# Mutating a minibinder against an Acidiplasma esterase

The binder covered a largely helical surface of an esterase from Acidiplasma, where leucine, phenylalanine and methionine side chains lay among polar loops and strands. All structures and outcomes here were computed, not measured, with each effect inferred by comparing predicted interfaces.

Target sequence: MPGRIEKAMNLASNLKALNELFSADKVFSYLGLEITKVEEGHCEMSMPYSERITRAGMVLNGGMMMAAADFIGGLTAMTVNNGSDQVTQELKINFLNPMHRGPFRLVSDVIKAGHKSVVIEIKLYDADGTMGIIGLGTWYIIHDRIIKKD

Starting binder: SFDFDFDPSDPDDQWVLIWMIIRYMRMQQALERSGGSSPESGVTREEIEEYRELLEEYLEEWRRRR

This is the structural model for those sequences.
């Protein structure tokens, strides 16, 4: 007897819901970021080529790449954050190669998940697989913030 | 039961919903790793389902209001 195909016990697509919520952020939307993978300690995003995020010479603007890195690093920290909130403490980026061809792929991995902080590595690749940045960041984990009011 | 108080009328609903989705995904992964077994201190399949229903209600309310 053929069974009815049921939706999984999920929000039809967890990634779709995350992308909807993150896209309400004006900077996330301006960059055209899309979350493509979320796993414990590992996330991926894509970013299209767009002239609005390039600099002279038609390559990605360094500040825009840093903003993208902060978004994916924060998302990745959330996958291992056992507290109630977080803030970016430090983000250092080395710009390795100019980025000419989209779509671009960001890859983010937890290096160390501690009780009070998470250290995360971030990489960005162009469509040819050329690495454009390597970054290292620290997110502070907030344990005292309660999301409710009296 | 989870230990936080969600208010859909709060202007920070987006951030809370993002956290709820991330927590839900982590609970699903933990349940899958345990093969469906529920240690007494861990998250049960029933708790995950209650959380999912609440999350879906809040997410749909957020969608209607934006």
């Amino acid at each position: 007897m053929p069974g009815r195909i049921e939706k999984a016990m999920n929000l039809a697509s967890n990634l779709k819901a995350l992308n909807e919520l993150f896209s309400a952020d004006k900077v996330f939307s301006y960059l055209g970021l899309e979350i493509t993978k979320v796993e414990e300690g590992h996330c991926e995003m894509s970013m299209p080529y767009s002239e609005r995020i390039t600099r002279a010479g038609m390559v990605l603007n360094g500040g825009m790449m840093m903003a993208a890195a902060d978004f994916i690093g924060g998302l990745t920290a959330m996958t291992v954050n056992n507290g109630s909130d977080q803030v970016t403490q430090e983000l250092k980026i080395n710009f390795l190669n100019p980025m000419h061809r989209g779509p671009f792929r960001l890859v983010s991995d937890v290096i160390k998940a501690g009780h009070k902080s998470v250290v995360i590595e971030i990489k960005l690749y162009d469509a040819d697989g050329t690495m454009g940045i390597i970054g290292l960041g620290t997110w502070y984990i907030i344990h005292d913030r309660i999301i409710k009011k009296d | 039961s989870f230990d936080f108080d969600f208010d859909p009328s709060d202007p920070d609903d987006q951030w809370v919903l993002i956290w709820m989705i991330i927590r839900y995904m982590r609970m699903q992964q933990a349940l899958e790793r345990s093969g469906g077994s529920s240690p007494e201190s861990g998250v049960t399949r029933e708790e995950i389902e209650e959380y999912r229903e609440l999350l879906e209600e809040y997410l749909e309310e957020w969608r209607r209001r934006r």

The 66-residue minibinder met the target mainly through its first helix, with some contact from its second. Each round mutated the current lead, initially the starting design, and was judged against it. Mutations always refer to the binder.

## Round 1: I18→E, Q28→T, W62→K

Binder I18 lay against target L21, F22 and M78, Q28 hydrogen-bonded to target N14, and W62, in the second helix, covered target E20 and L21. With I18→E, Q28→T and W62→K, the binder was predicted to bind far worse.

No reliable placement emerged. Putting charges against a hydrophobic patch was a plausible cause, though no single mutation could be blamed.

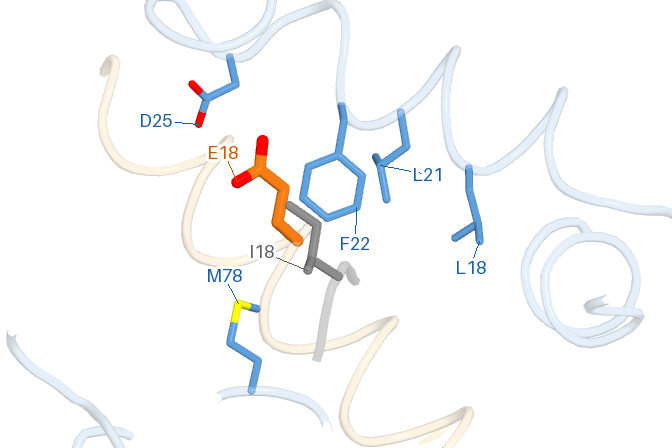
I18→E near target L21, F22 and M78, with the old side chain gray, the new one orange and target residues blue. In every panel, a dashed line is a polar contact in that particular model; the text counts only contacts that most of the models share.

## Round 2: I18→T, R26→N, R33→K

Besides I18, this round changed binder R26, which leaned on target T79 and V80 and hydrogen-bonded to N82 and the backbone of T79 and N81, and binder R33, which paired with target E40. The change to T18, N26 and K33 hurt predicted binding.

K33 preserved the salt bridge, but T18 reached only target F22, and N26 kept only the bond to target T79. Both were probably too short to replace the original contacts.

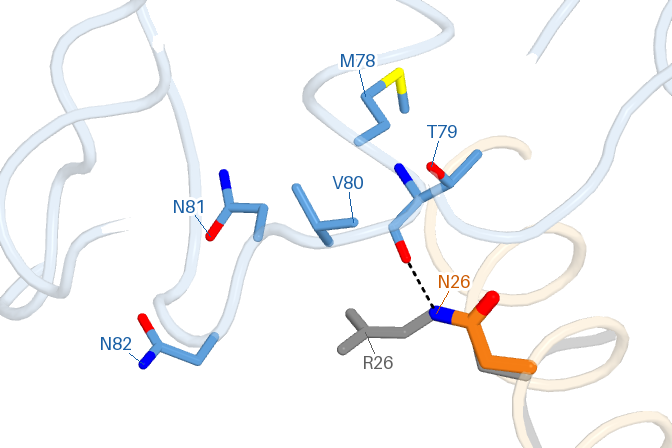
R26→N beside target T79, V80, N81 and N82.

## Round 3: Q14→T, Y24→M, Q28→R

In the first helix, Q14 grazed target L21 and A24, while Y24 and Q28 both met target N14. As far as predicted binding went, Q14→T, Y24→M and Q28→R were about neutral, and the lead stayed.

T14 settled against target L21 and binder W19 gained target I147, but M24 and R28 only brushed N14. Gains and losses may have cancelled.

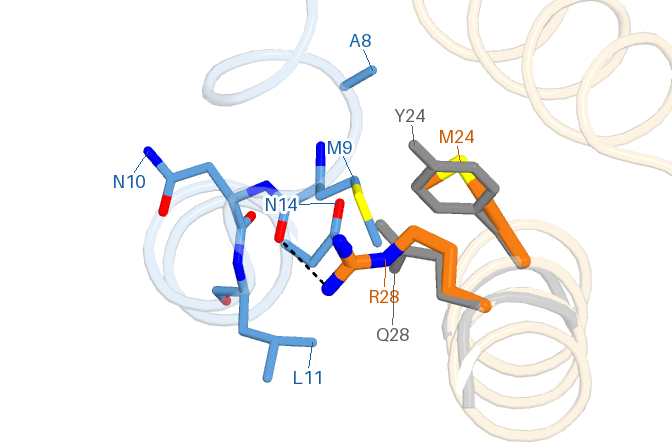
Q28→R and Y24→M near target N10 and N14.

## Round 4: L17→F, M25→Y, E49→I

Binder L17 touched target L21, M25 lay against target N14 and V38, and E49, in the second helix, had no steady partner. My guess from the prediction was that L17→F, M25→Y and E49→I greatly weakened binding.

The complex could not be modelled with confidence. The aromatic rings may have been too bulky for sites that had held leucine and methionine.

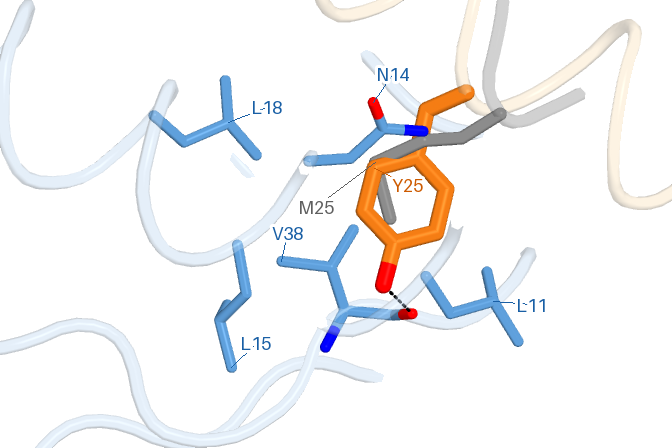
M25→Y near target N14, L18 and V38.

## Round 5: I21→V, I22→V, R45→A

Binder I21 contacted target A17, L18 and L21, I22 contacted target L18 and M78, and R45 made no lasting contact. Per the model, I21→V, I22→V and R45→A probably left recognition intact, so the lead was unchanged.

V21 retained only target L18, whereas V22 added target T79 and binder R26 bonded to the backbone of target M78. Valine, branched and hydrophobic like isoleucine, seemed an adequate substitute.

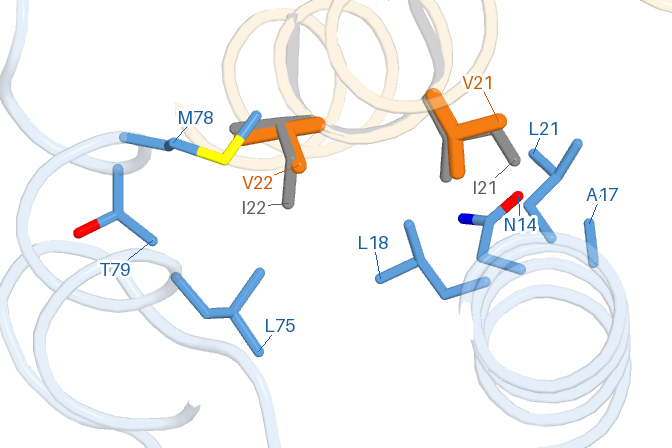
I21→V and I22→V near target L18, L21, M78 and T79.

## Round 6: W19→Q, R23→N, R65→A

Binder W19 spanned target M78, N81, D85 and Q86, R23 bonded to the backbone of target G83, and R65 had no regular partner. With W19→Q, R23→N and R65→A, the binder was expected to bind worse.

Q19 kept target M78 and bonded to the S84 backbone, while N23 lost touch. That new bond probably could not make up for tryptophan's broad face and arginine's reach.

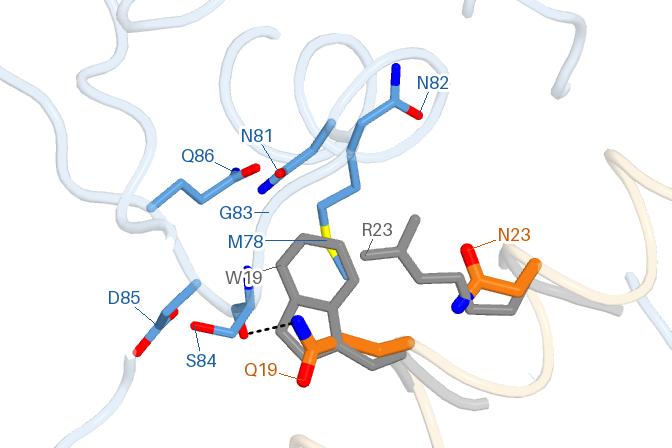
W19→Q and R23→N near target M78, G83, S84 and D85.

## Round 7: I18→L, I48→M, R63→N

Binder I18 occupied the hydrophobic patch, I48 had no steady target contact, and R63 formed a salt bridge with target E20. The combination of I18→L, I48→M and R63→N badly hurt modelled binding.

L18 kept isoleucine's partners, but N63 gave up the salt bridge and binder I21 slipped off target L21. The lost charge pair was a likely contributor, although altered shape at 18 or 48 could also have mattered.

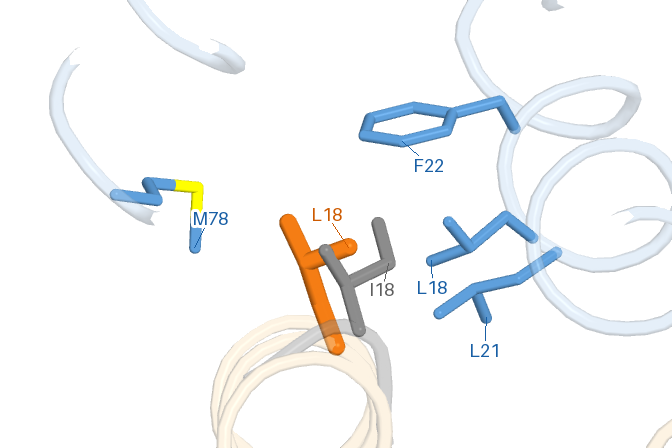
I18→L among target L18, L21, F22 and M78.

## Round 8: Q14→T, W15→Q, V16→R

Binder Q14 skimmed target L21 and A24, W15 lay on target M78 and D85 and hydrogen-bonded to the latter, and V16 touched target I147. For predicted binding, Q14→T, W15→Q and V16→R were beneficial, and this became the current lead.

T14 again rested on target L21, perhaps through its methyl group, while Q15 lost contact and R16 hardly reached I147. Since T14 had also appeared in a neutral round, the contacts did not fully explain the gain.

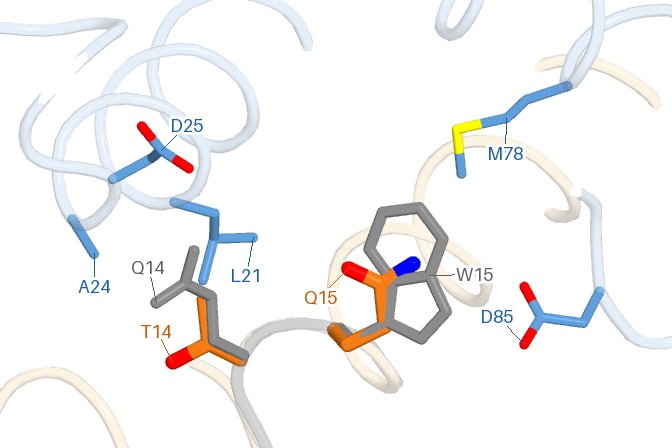
Q14→T and W15→Q near target L21, A24, M78 and D85.

## Round 9: I22→V, Y24→N, L31→G

In this lead, I22 touched target L18 and M78, Y24 touched target M9 and N14, and L31 had no steady partner. My reading of the prediction was that I22→V, Y24→N and L31→G weakened binding.

The binder shifted. V22 added target T79 and N24 hydrogen-bonded to target N14, but binder positions 24 and 52 both left target M9. Valine had been tolerated earlier, so suspicion fell on N24 and on glycine, which destabilizes helices.

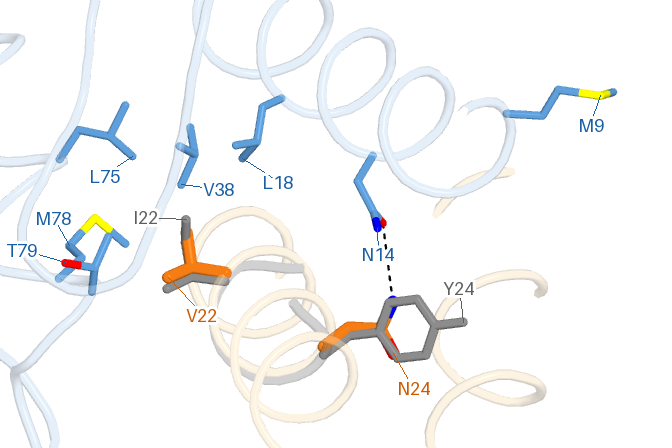
I22→V and Y24→N near target M9, N14, L18 and M78.

## Round 10: L17→S, R26→L, L55→I

Binder L17 touched target L21, R26 held its hydrogen bonds around target T79 to N82, and L55, in the second helix, touched target M9. Per the model, L17→S, R26→L and L55→I probably impaired recognition severely.

S17 stayed on target L21, I55 lost M9, and L26 lay against target E39, E40 and T79 as the binder moved. Leucine's side chain cannot hydrogen-bond, so losing the arginine probably removed an anchor.

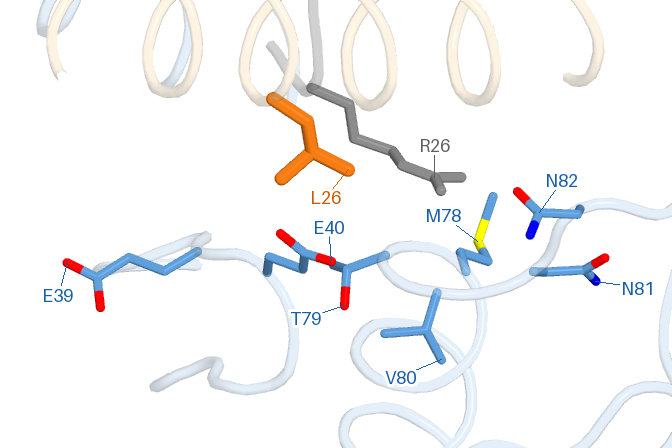
R26→L near target E39, E40, T79 and N82.

## Round 11: D5→S, R45→K, W62→F

Neither D5, in the binder's opening loop, nor R45 steadily touched the target, while W62 covered target E20 and L21. With D5→S, R45→K and W62→F, the binder was computed to bind worse.

F62 kept both partners, and the other two positions still had none. The smaller ring may have covered them less fully, but the contacts gave no clear explanation.

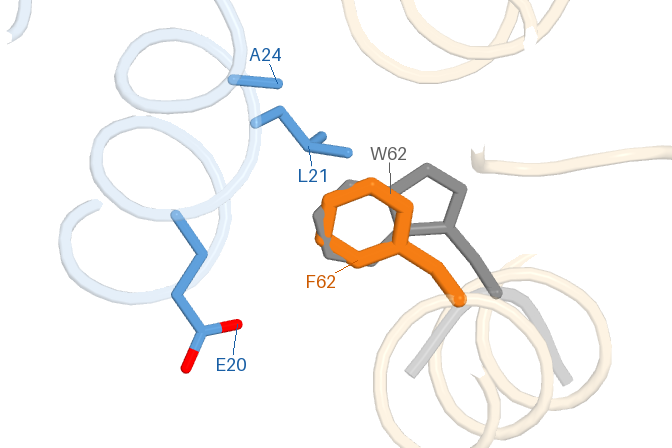
W62→F beside target E20, L21 and A24.

## Round 12: D5→A, T14→S, I48→R

Binder T14 rested on target L21, whereas D5 and I48 lacked stable partners. The change to A5, S14 and R48 hurt predicted binding.

S14 only grazed target L21 and A24, and A5 and R48 made no steady contact. This suggested a role for threonine's methyl group, without isolating it.

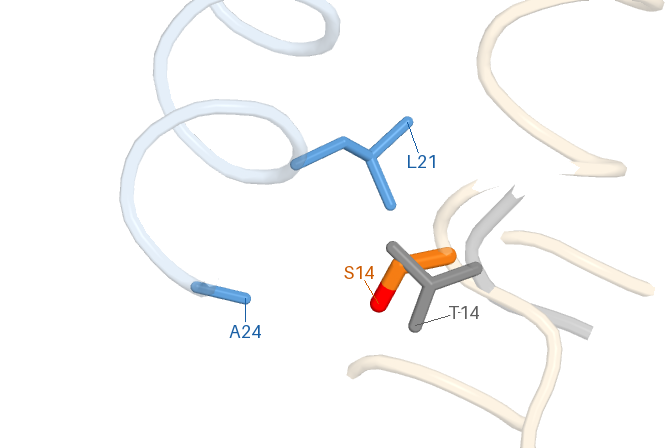
T14→S beside target L21 and A24.

## Round 13: D5→F, I22→T, E56→K

Binder I22 met target L18 and M78, E56 in the second helix met target M9, and D5 had no partner. In terms of modelled binding, D5→F, I22→T and E56→K were detrimental.

F5 found no partner, T22 kept only target M78, and binder K56 and R52 lost target M9. A hydroxyl may have suited the hydrophobic site at 22 poorly. Every round changing D5 had also fared worse, so an indirect role for it remained possible.

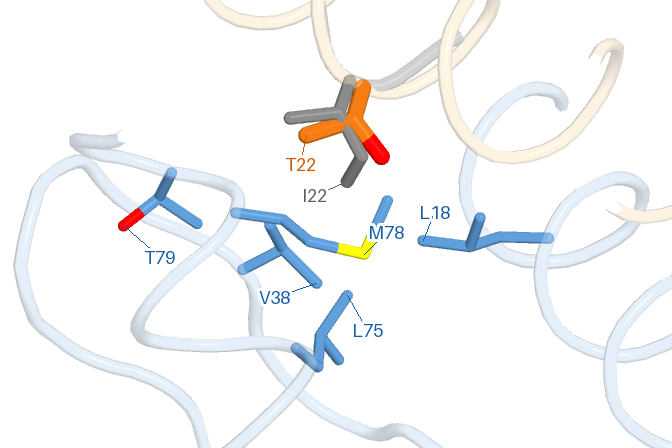
I22→T near target L18, M78 and T79.

## Round 14: I21→V, I22→V, Y24→L

Binder I21 touched target A17, L18 and L21, I22 touched target L18 and M78, and Y24 touched target M9 and N14. My guess from the model was that I21→V, I22→V and Y24→L strengthened binding, and this became the current lead.

V21 met target N14 and L18, V22 kept M78, and L24 only brushed N14. Elsewhere, binder R26 bonded to the target M78 backbone, Q28 reached target N10 and E32 reached target K7. Smaller side chains may have let the helix settle better, though the valines had brought no gain in round 5, with different accompanying residues.

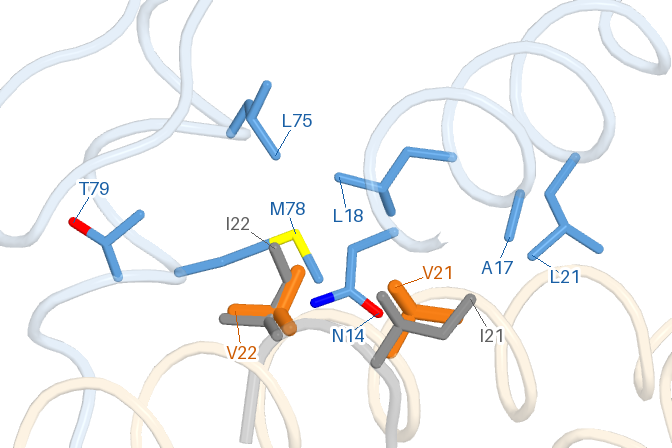
I21→V and I22→V near target N14, L18 and M78.

## Round 15: F6→L, L54→R, R65→A

Binder F6, in the opening loop, and L54 and R65, in the second helix, had no steady target contacts. Per the model, F6→L, L54→R and R65→A probably left recognition about the same, and the lead was kept.

The replacements also stayed clear of the target, which likely explained the tolerance. Binder V22 gained target L18, while Q28 lost target N10.

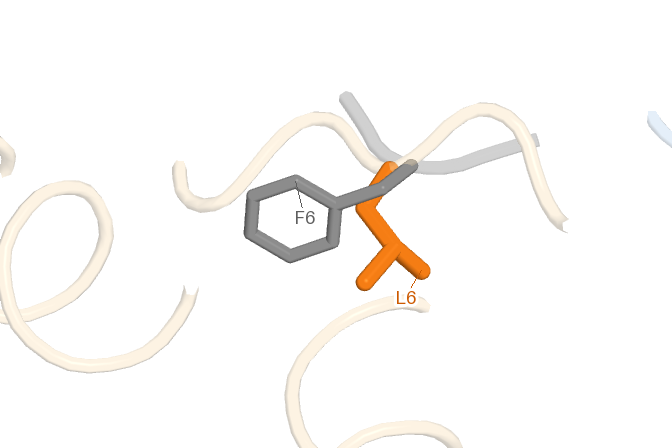
F6→L, with no target residue close enough to be drawn.

## Round 16: R16→E, L17→K, E32→Y

Binder R16 had no consistent partner, L17 touched target L21, and E32 touched target K7. With R16→E, L17→K and E32→Y, the binder was predicted to bind far worse.

E16 remained unpaired, K17 still met target L21, Y32 lay against target I5 instead of K7, and binder W62 lost target A24. Placing a charge beside the target's leucine and removing an acid near its lysine were both plausible costs.

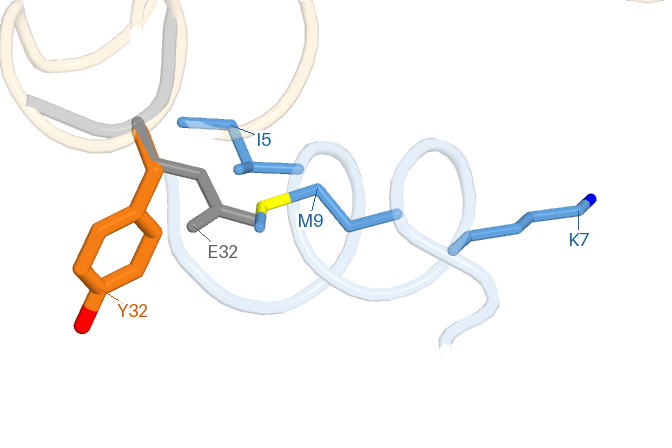
E32→Y near target I5, K7 and M9.

## The resulting design

The best design came from round 14 and carried Q14→T, W15→Q, V16→R, I21→V, I22→V and Y24→L. It was predicted to bind better than the start, with a confidently modelled interface.

Final binder: SFDFDFDPSDPDDTQRLIWMVVRLMRMQQALERSGGSSPESGVTREEIEEYRELLEEYLEEWRRRR

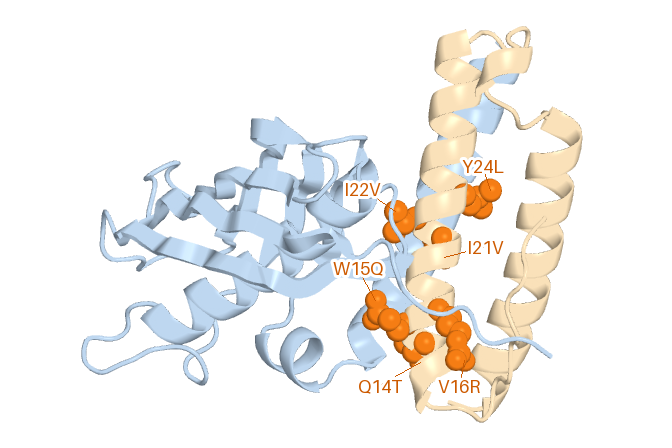
The final complex, with the target pale blue, the binder pale orange and side chains differing from the start as orange spheres.

## What this target wants

The predictions favored a hydrophobic center of moderate bulk over target L18, L21, F22 and M78, supplied by binder L17, I18, V21 and V22, with T14 at the edge and M25 against target N14 and V38. They favored tryptophan at 19, across target M78 to Q86, and at 62, over target E20, L21 and A24. The tryptophan at 15 was dispensable.

Around that center, the favored design used long polar side chains. Binder R26 bonded along target M78 to N82, Q28 bonded to target N14, and R33 and R63 paired with target E40 and E20.

The predictions argued against charged or small polar residues at 17, 18 and 22, aromatic rings at 17 and 25, and replacing the arginines at 26 and 63 with shorter, uncharged residues. Because mutations came in groups, these preferences remained inferences about each position.